# Editing a minibinder against pseudouridine synthase

Our target is pseudouridine synthase.

Target sequence: MNSKTPDGDRIAKVIARAGVASRREAERMIEAGRVSVNGKVIDRAALNVTEKDAVTVDGKPLDAPEPPRLWLYHKPTGLVTTTKDEQGRPTIFDDLPEEMPRVLSVGRLDINSEGLLLLTNDGGVKRKLELPSTGWMRRYRVRVKGRPKDETFEPLRKGLDLDGEKFQPMTVTLDRQQGANAWVTVSIREGKNREVRRAMEAVGLSVNRLIRVSYGPFQLGQLKPGEVEEVRPRVMREQLGLKEDRPGKSGKGEAKPVPQRTRRPKRR

Starting binder: QLSEKEIEDLVEEKVEEKLNSRYSNSKLKKIKAKVKYNKRRKIYRVYAEVYFKYDDDDDDDPEETVFYFFIDD

A model of the two together, with the target as the first chain:
């Protein structure tokens, strides 16, 4: 219980950062025997802890790991997906609903791309979904300027070598021609930088709009721009091949999810 | 600080600019905007739901997008 590490923070500081109490209040809680570290009640504030230590206050975990959760997000155009934008541009994290917990994005979409972006509270889920060897299929609807025919896309289906960079074969379907513009569906199993845009340019088309509509088994569906929806935990675990660590949860299965349909602003 | 009318005009102007730039050959149909002032940075944060149609679209309901941008005070 009373381990010391050079990388830890003082326990009262950790409690205060969590918003449970001020540092002075945290010290009083410790002296009153209300704080446990790794299952042992501590009575001295002179203890450092790391994120690997299990801290409780009044029997409640301070930084207890939450179960993995996954959200669908319809990313609007004009938002960067990174938390570190040195140019000060708006990010997806600026506009997420206030009630959202802290989340990580699964991969990224270009600033002027839109559609399905997965969000998770769990670094393991993020890494699993981002791992190139998993080969998750990404499907896009693309509006292009041009009058392509089906054979226009044949180089992309075979796998295009563009300036020394090899693109994997793509599935490409011409959905609809509308005057000088067309809608095209593209499926790829990789996420090279600007890959769909570069592929369309390589076959003589300009991209007007790029919407990611699915990522692996996860679909954008009817989600409107800016909206988020949580994937039901059981569905997430089944699709990702995750096991439930606590099979004895109340109820005989997963609680039905309560969808988060509220966006920051209202639609229409 | 800008007036409500000035903000509305700037929002419409900016939305038209972004629409023409990002969704070429389209026509604006409707804007629903929320604007919040950030006193510390002296900027207006704008969240605009934008409804539009492509000029060569022969159907139905408008297309829908969202623009998020700032307006300097």
């Amino acid at each position: 219980m009373n381990s010391k590490t050079p990388d830890g923070d003082r326990i009262a500081k950790v409690i205060a950062r969590a918003g449970v109490a001020s540092r002075r209040e945290a010290e009083r809680m410790i002296e009153a025997g209300r704080v446990s570290v790794n299952g042992k009640v501590i009575d001295r504030a002179a203890l450092n802890v790391t994120e690997k230590d299990a801290v409780t206050v009044d029997g409640k975990p301070l930084d207890a790991p939450e179960p993995p959760r996954l959200w669908l997000y319809h990313k609007p155009t004009g938002l960067v997906t990174t938390t570190k934008d040195e140019q000060g541009r708006p990010t997806i994290f600026d506009d997420l609903p206030e009630e959202m917990p802290r989340v990580l994005s699964v991969g990224r979409l270009d600033i002027n791309s839109e559609g399905l972006l997965l969000l998770t509270n769990d670094g393991g889920v993020k890494r699993k979904l981002e791992l190139p060897s998993t080969g998750w299929m990404r499907r896009y609807r693309v509006r292009v300027k041009g009058r392509p025919k089906d054979e226009t896309f044949e180089p992309l289906r075979k796998g295009l070598d563009l300036d020394g960079e090899k693109f994997q074969p793509m599935t490409v379907t011409l959905d609809r021609q509308q005057g000088a513009n067309a809608w095209v569906t593209v499926s790829i199993r990789e996420g090279k930088n600007r890959e769909v845009r570069r592929a369309m340019e390589a076959v003589g088309l300009s991209v007007n709009r790029l919407i990611r509509v699915s990522y692996g088994p996860f679909q954008l569906g009817q989600l409107k721009p800016g909206e988020v929806e949580e994937v039901r935990p059981r569905v997430m675990r089944e699709q990702l091949g995750l096991k439930e660590d606590r099979p004895g949860k109340s109820g005989k299965g997963e609680a039905k999810p309560v969808p988060q349909r509220t966006r920051r602003p209202k639609r229409r | 600080q800008l007036s409500e009318k000035e903000i509305e005009d700037l929002v419409e102007e900016k939305v038209e600019e972004k629409l023409n730039s990002r969704y070429s050959n389209s026509k604006l149909k409707k804007i629903k905007a929320k604007v919040k002032y950030n006193k510390r940075r002296k900027i207006y944060r704008v969240y605009a739901e934008v409804y539009f149609k492509y000029d060569d679209d022969d159907d139905d309901d408008p297309e829908e997008t969202v623009f998020y941008f700032f307006i300097d005070d």

Every structure here is computed, and every effect on binding is inferred from those predictions rather than measured.

## 1. Position 47

We begin on the binder's second strand, with arginine in place of Tyr47, which only grazes the target's Asp95, Pro225, Gly226 and Arg263.

The edit is predicted to stabilize the complex, so this mutant becomes the parent sequence. Arg47 forms a salt bridge with Asp95, and a charge pair probably offers more than a loosely placed ring.

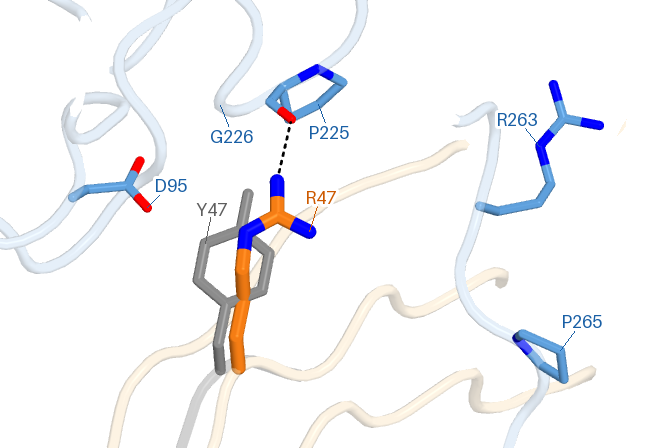
Arginine in place of Tyr47 near target Asp95 and Pro225, with the old side chain gray, the new one orange and target residues blue. These views use one predicted model apiece and draw its polar contacts as dashes; the description keeps to bonds found in a majority of the models.

## 2. Positions 23, 52, 57 and 66

Next we have leucine in place of Tyr23, tyrosine in place of Phe52, arginine in place of Asp57 and proline in place of Val66. In the binder's loops, Tyr23 lies against target Thr77, Glu114 and Arg209, hydrogen-bonding to Glu114, while Asp57 hydrogen-bonds to target Gln178. On its strands, Phe52 brushes Arg209 and Val66 rests on target Pro76 and Pro225.

By the model, this mutant is far less likely to bind, and we drop it. No reliable pose emerges. Proline may disrupt the strand, but we cannot single out one edit.

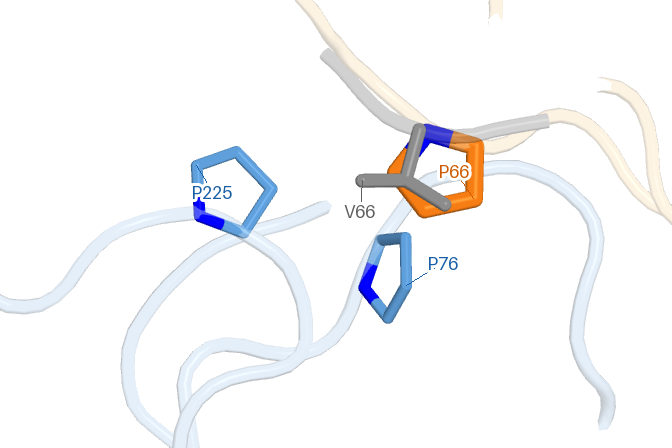
Proline in place of Val66, with target Pro76 and Pro225.

## 3. Position 34

Now take glutamate in place of Lys34, a first-strand residue with no lasting target contact.

Predicted stability is about the same, and the parent sequence stays. Glu34 finds no partner either, although the pose shifts and binder Arg22 loses its hydrogen bond to target Asn112.

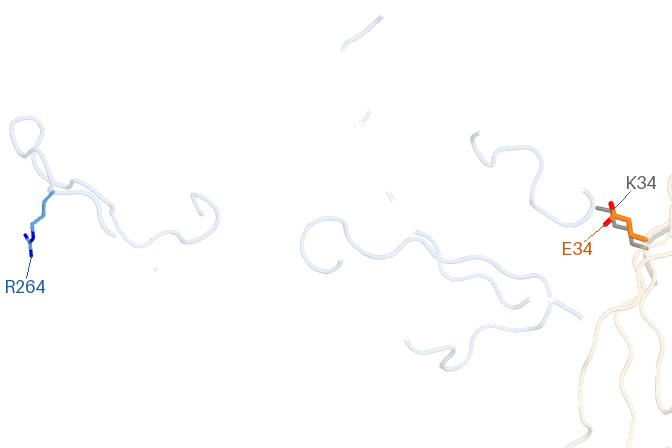
Glutamate in place of Lys34, with target Arg264.

## 4. Position 63

On the third strand, we try phenylalanine in place of Glu63, which forms a salt bridge with target Arg209.

The edit is predicted to destabilize the complex severely and is set aside. The model cannot place the binder with confidence. Perhaps, in this parent sequence, nothing makes up for the lost charge pair.

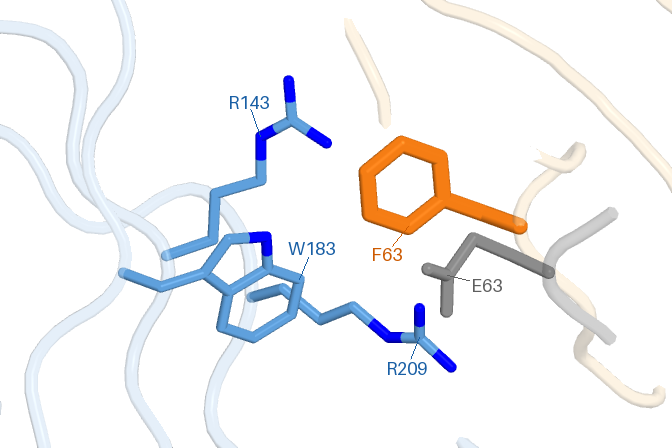
Phenylalanine in place of Glu63, with target Arg143, Trp183 and Arg209.

## 5. Position 31

Here is valine in place of Ile31, on the first strand and without a steady hold on the target.

The mutant is about as likely to bind, by the model, so we keep the parent sequence. Valine makes no steady contact either, which presumably explains the indifference.

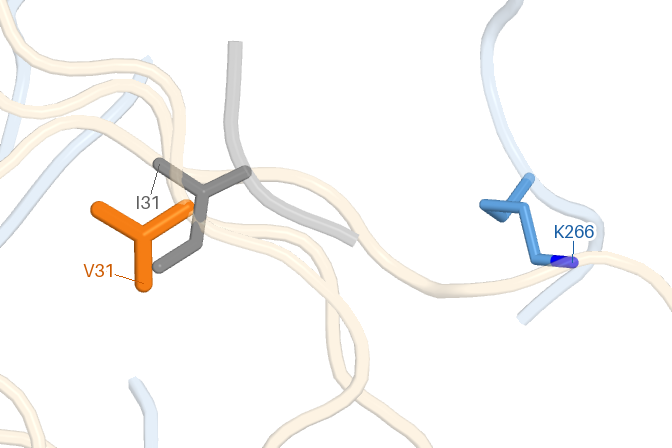
Valine in place of Ile31, with target Lys266.

## 6. Positions 61 and 68

This mutant pairs glutamate in place of Asp61 with valine in place of Tyr68. Asp61 is a loop residue with no regular partner. Tyr68, on the third strand, touches target Leu79 and Asp95 and hydrogen-bonds to the latter.

Together they are predicted to stabilize the complex, and both go forward. Val68 fits against Leu79, Pro90 and Asp95, Glu61 remains free, and binder Lys36 gains a salt bridge to target Glu98. A compact, strand-friendly side chain may suit this largely nonpolar patch, though neither edit is tested alone.

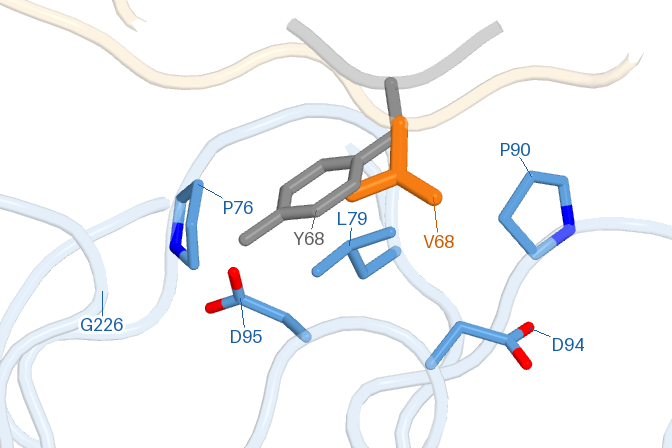
Valine in place of Tyr68, with target Leu79, Pro90 and Asp95.

## 7. Position 54

Consider glutamate in place of Tyr54. This second-strand ring leans on target Arg143 and hydrogen-bonds to Arg209.

The model makes this mutant much less likely to bind, and we discard it. Glu54 does form a salt bridge with Arg143, and binder Arg41 and Arg45 gain others. But the pose shifts, and binder Tyr23 loses its contact with target Thr77 and its hydrogen bond to Glu114. An aromatic face at 54 seems to seat the binder better than a charge does.

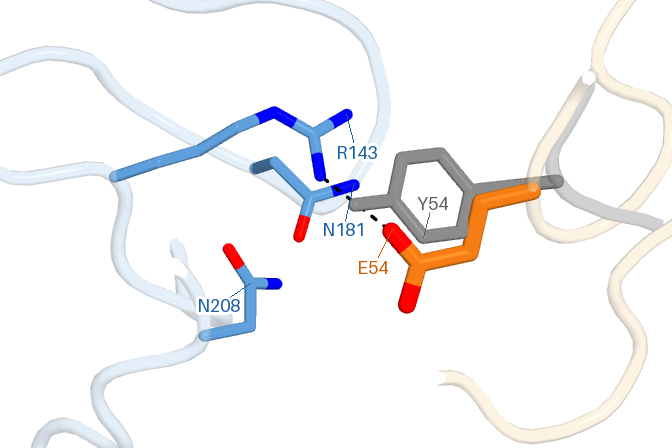
Glutamate in place of Tyr54, with target Arg143, Asn181 and Asn208, the parent overlaid on the mutant's pose.

## 8. Position 68

Back on the third strand, we put proline in place of Val68, which touches target Leu79, Pro90 and Asp95.

A large destabilization is predicted, so valine stays. Pro68 reaches only Leu79, and binder Arg45, Glu64 and Phe70 lose packing too. Proline lacks a backbone amide hydrogen, so it probably distorts the strand and displaces its neighbors.

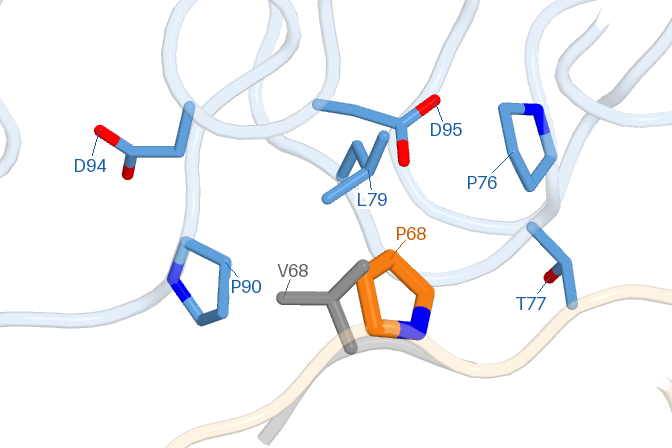
Proline in place of Val68, with target Leu79, Pro90 and Asp95.

## 9. Positions 23, 45, 52 and 61

Now we combine leucine in place of Tyr23, proline in place of Arg45, isoleucine in place of Phe52 and glutamine in place of Glu61. Tyr23 still meets target Thr77, Glu114 and Arg209. Second-strand Arg45 lies on target Asp94 and hydrogen-bonds to its backbone. Phe52 skims Arg209, and Glu61 has no steady partner.

Binding is far less likely, by the model, and none of these edits is kept. With no trustworthy pose, we can only suspect the lost tyrosine or the proline in a strand.

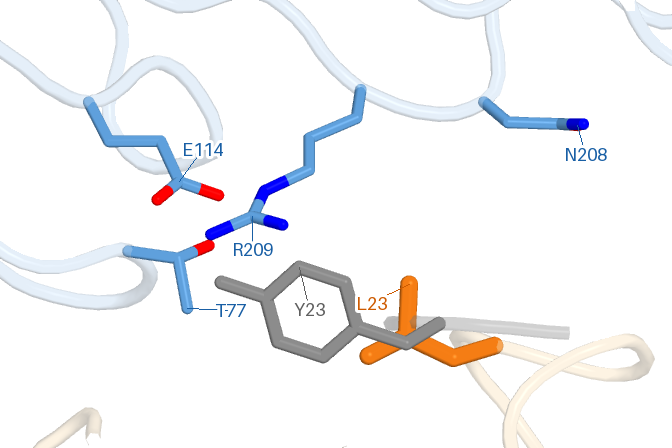
Leucine in place of Tyr23, overlaid on the parent's pose, with target Thr77, Glu114 and Arg209.

## 10. Position 45

What about lysine in place of Arg45, the residue that touches target Asp94 and bonds to its backbone?

This edit is predicted to stabilize the complex and joins the parent sequence. Lys45 keeps the hydrogen bond and the positive charge but gives up the packing. The contacts do not explain the gain.

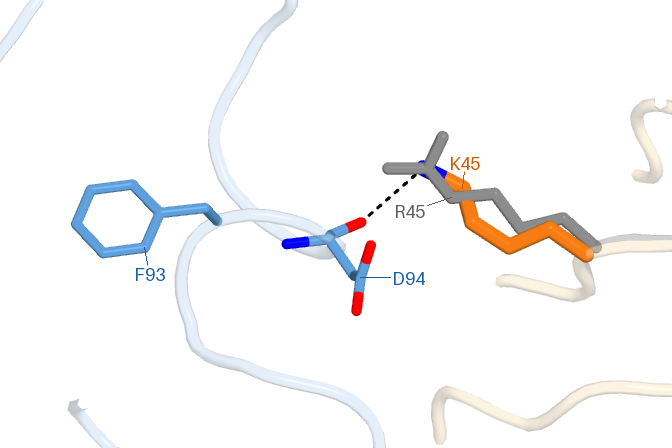
Lysine in place of Arg45, with target Phe93 and Asp94.

## 11. Position 54

We turn to tryptophan in place of Tyr54, whose partners are target Arg143 and Arg209.

Predicted stability hardly changes, and tyrosine stays. Trp54 spreads across target Arg143, Asn208 and Arg209, and binder Glu64 gains a backbone hydrogen bond to Arg209. However, the tyrosine's hydrogen bond goes, and binder Tyr23 and Asp56 lose some packing. Gains and losses may simply cancel.

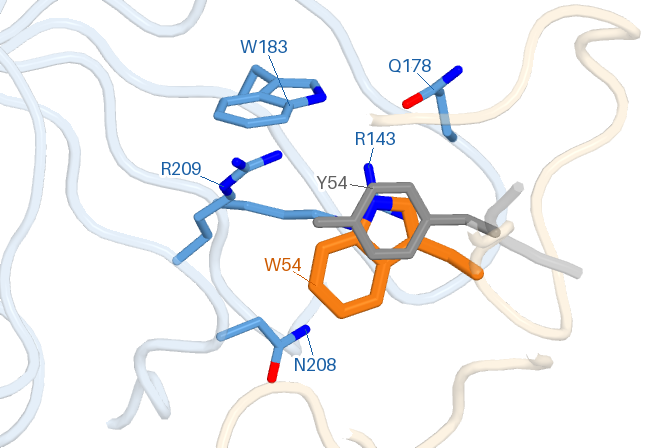
Tryptophan in place of Tyr54, with target Arg143, Asn208 and Arg209.

## 12. Positions 22, 54, 62 and 63

This mutant has phenylalanine in place of Arg22, tryptophan in place of Tyr54, glutamine in place of Pro62 and phenylalanine in place of Glu63. Arg22, on the binder's helix, touches target Thr77 and hydrogen-bonds to its backbone. Tyr54 meets Arg143 and Arg209, the loop's Pro62 has no stable contact, and Glu63 pairs with Arg209.

The mutant is more likely to bind, by the model, and we carry all four edits forward. Phe22 nestles against target Thr77, Gly78, Ile111 and Asn112. Trp54 covers Arg143, Asn208 and Arg209, Phe63 also rests on Arg143, and Gln62 stays free. Elsewhere, binder Asp56 gains bonds to target Lys145 and Ala180.

The broader aromatic packing may be responsible, but no single edit earns the credit. Remember that Trp54 alone was neutral, and Phe63 alone fared very poorly in an earlier parent sequence. Context appears to matter.

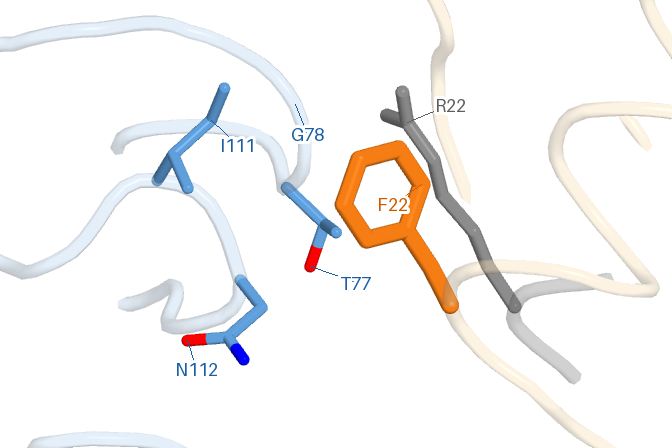
Phenylalanine in place of Arg22, with target Thr77, Gly78, Ile111 and Asn112.

## 13. Positions 23 and 45

Next come methionine in place of Tyr23 and phenylalanine in place of Lys45. The tyrosine hydrogen-bonds to target Thr77 and Glu114 and touches Arg209, while the lysine bonds to the backbone of target Asp94.

The pair is predicted to destabilize the complex, and we leave it behind. Met23 touches only Arg209, Phe45 merely lies against Asp94, and binder Phe63 leaves target Arg143. Neither new side chain replaces the hydrogen bonds, a plausible reason for the decline.

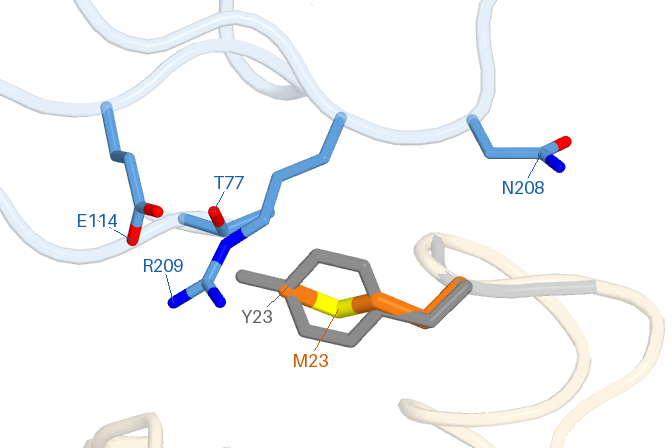
Methionine in place of Tyr23, with target Thr77, Glu114 and Arg209.

## 14. Positions 22, 25, 52 and 57

Here we have lysine in place of Phe22, tryptophan in place of Asn25, glutamate in place of Phe52 and tryptophan in place of Asp57. Phe22 covers the target patch around Ile111. Asn25, in a loop, grazes target Lys145, and Phe52 grazes Arg209. Asp57 now pairs with target Arg143 and hydrogen-bonds to Asn181.

By the model, binding becomes much less likely, so the parent sequence stands. No convincing pose is found. Lost packing, a lost salt bridge or a disturbed fold could each contribute.

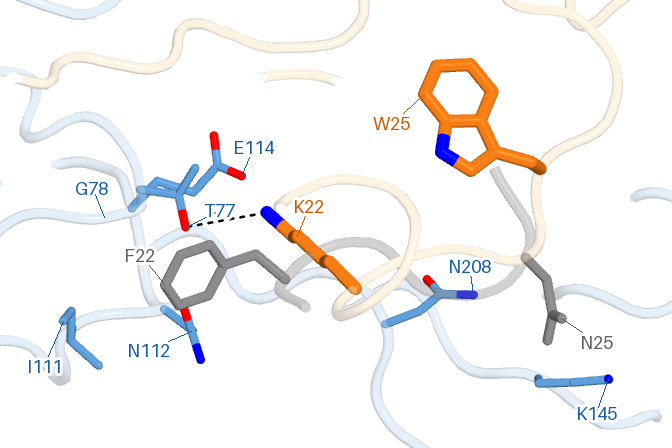
Lysine in place of Phe22 and tryptophan in place of Asn25, with target Thr77, Ile111, Asn112 and Lys145.

## 15. Position 34

We revisit glutamate in place of Lys34, which still has no steady target partner.

The predicted stability is essentially unchanged, and the edit is not adopted. Glu34 also stays unengaged, suggesting that charge here matters little.

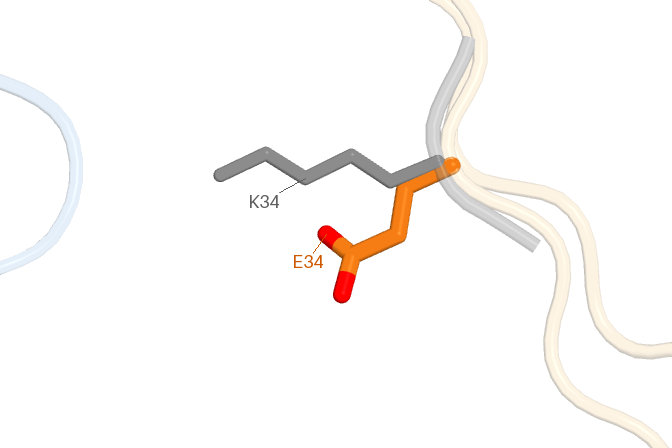
Glutamate in place of Lys34, with no target residue near enough to draw.

## 16. Positions 57 and 70

Now try glutamate in place of Asp57 and leucine in place of Phe70. Asp57 engages target Arg143 and Asn181, and third-strand Phe70 sits on target Pro90 and Asp94.

These edits are predicted to destabilize the complex, and we keep neither. Glu57 holds the salt bridge but loses Asn181, and binder Asp56 and Asp58 lose contacts as well. Leu70 scarcely reaches its partners. The longer acid may unsettle the loop, the smaller leucine may leave a gap, or both.

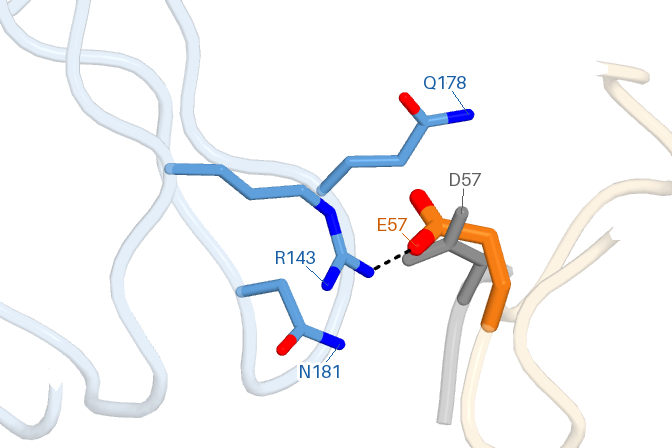
Glutamate in place of Asp57, with target Arg143, Gln178 and Asn181.

## 17. Position 56

In the acidic loop, we put lysine in place of Asp56, which forms a salt bridge with target Lys145 and a backbone-to-backbone hydrogen bond with Ala180.

This mutant is less likely to bind, by the model, and aspartate stays. Lys56 makes no lasting contact, probably because the target's positive charges repel it.

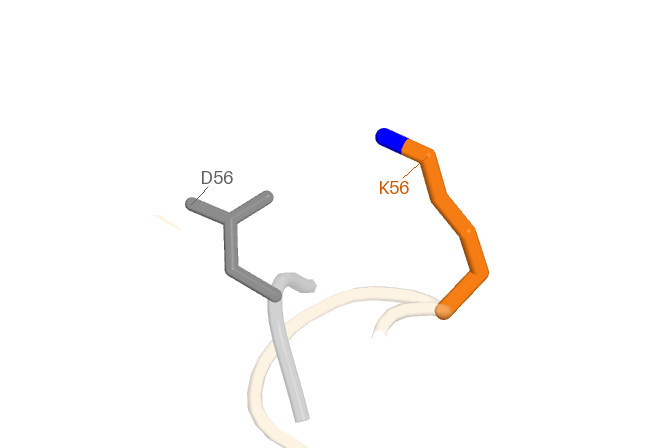
Lysine in place of Asp56, the parent overlaid on the mutant's pose, with no target residue near enough to draw.

## What this target wants

The best design overall is mutant 12. It has a confidently predicted interface and, by the model, is far more likely to bind than our starting binder. It carries Phe22, Lys45, Arg47, Trp54, Glu61, Gln62, Phe63 and Val68.

Final binder: QLSEKEIEDLVEEKVEEKLNSFYSNSKLKKIKAKVKYNKRRKIYKVRAEVYFKWDDDDDDEQFETVFVFFIDD

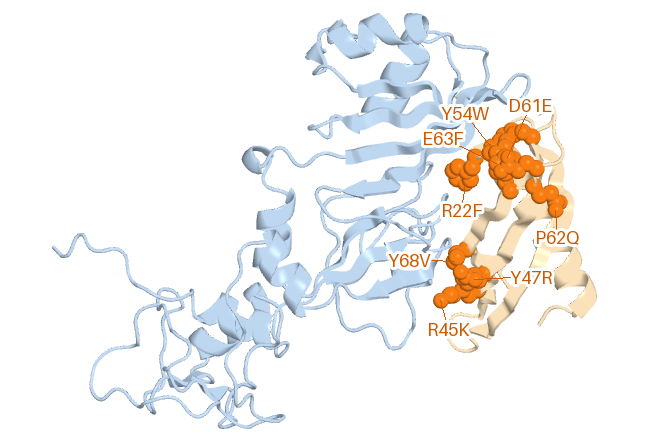
The final complex, with the target pale blue, the binder pale orange and side chains that differ from the start as orange spheres.

The predictions favor matching charges at two sites. Facing the target's Asp94 and Asp95, they favor lysine at binder position 45 and arginine at 47. Facing its Arg143, Lys145 and Arg176, they favor an acidic loop, with aspartates at 56 and 57 and a glutamate at 61 that reaches Arg176 in the final model.

They also favor rings: tyrosine or tryptophan at 54 against target Arg143, and a hydrogen-bonding tyrosine at 23 beside Thr77 and Glu114. Phenylalanines at 22 and 63 belong to the best design, though their support comes only from a combined mutant. Along the third strand, binder Val66, Val68 and Phe70 supply nonpolar packing across the target's Pro76, Pro225, Pro90, Asp94 and Asp95.

The predictions argue against proline in the contacting strands, glutamate at 54 and lysine at 56. Every mutant lacking Tyr23 also fares worse, though always with other edits. The edits at 31 and 34, outside the interface, make little predicted difference.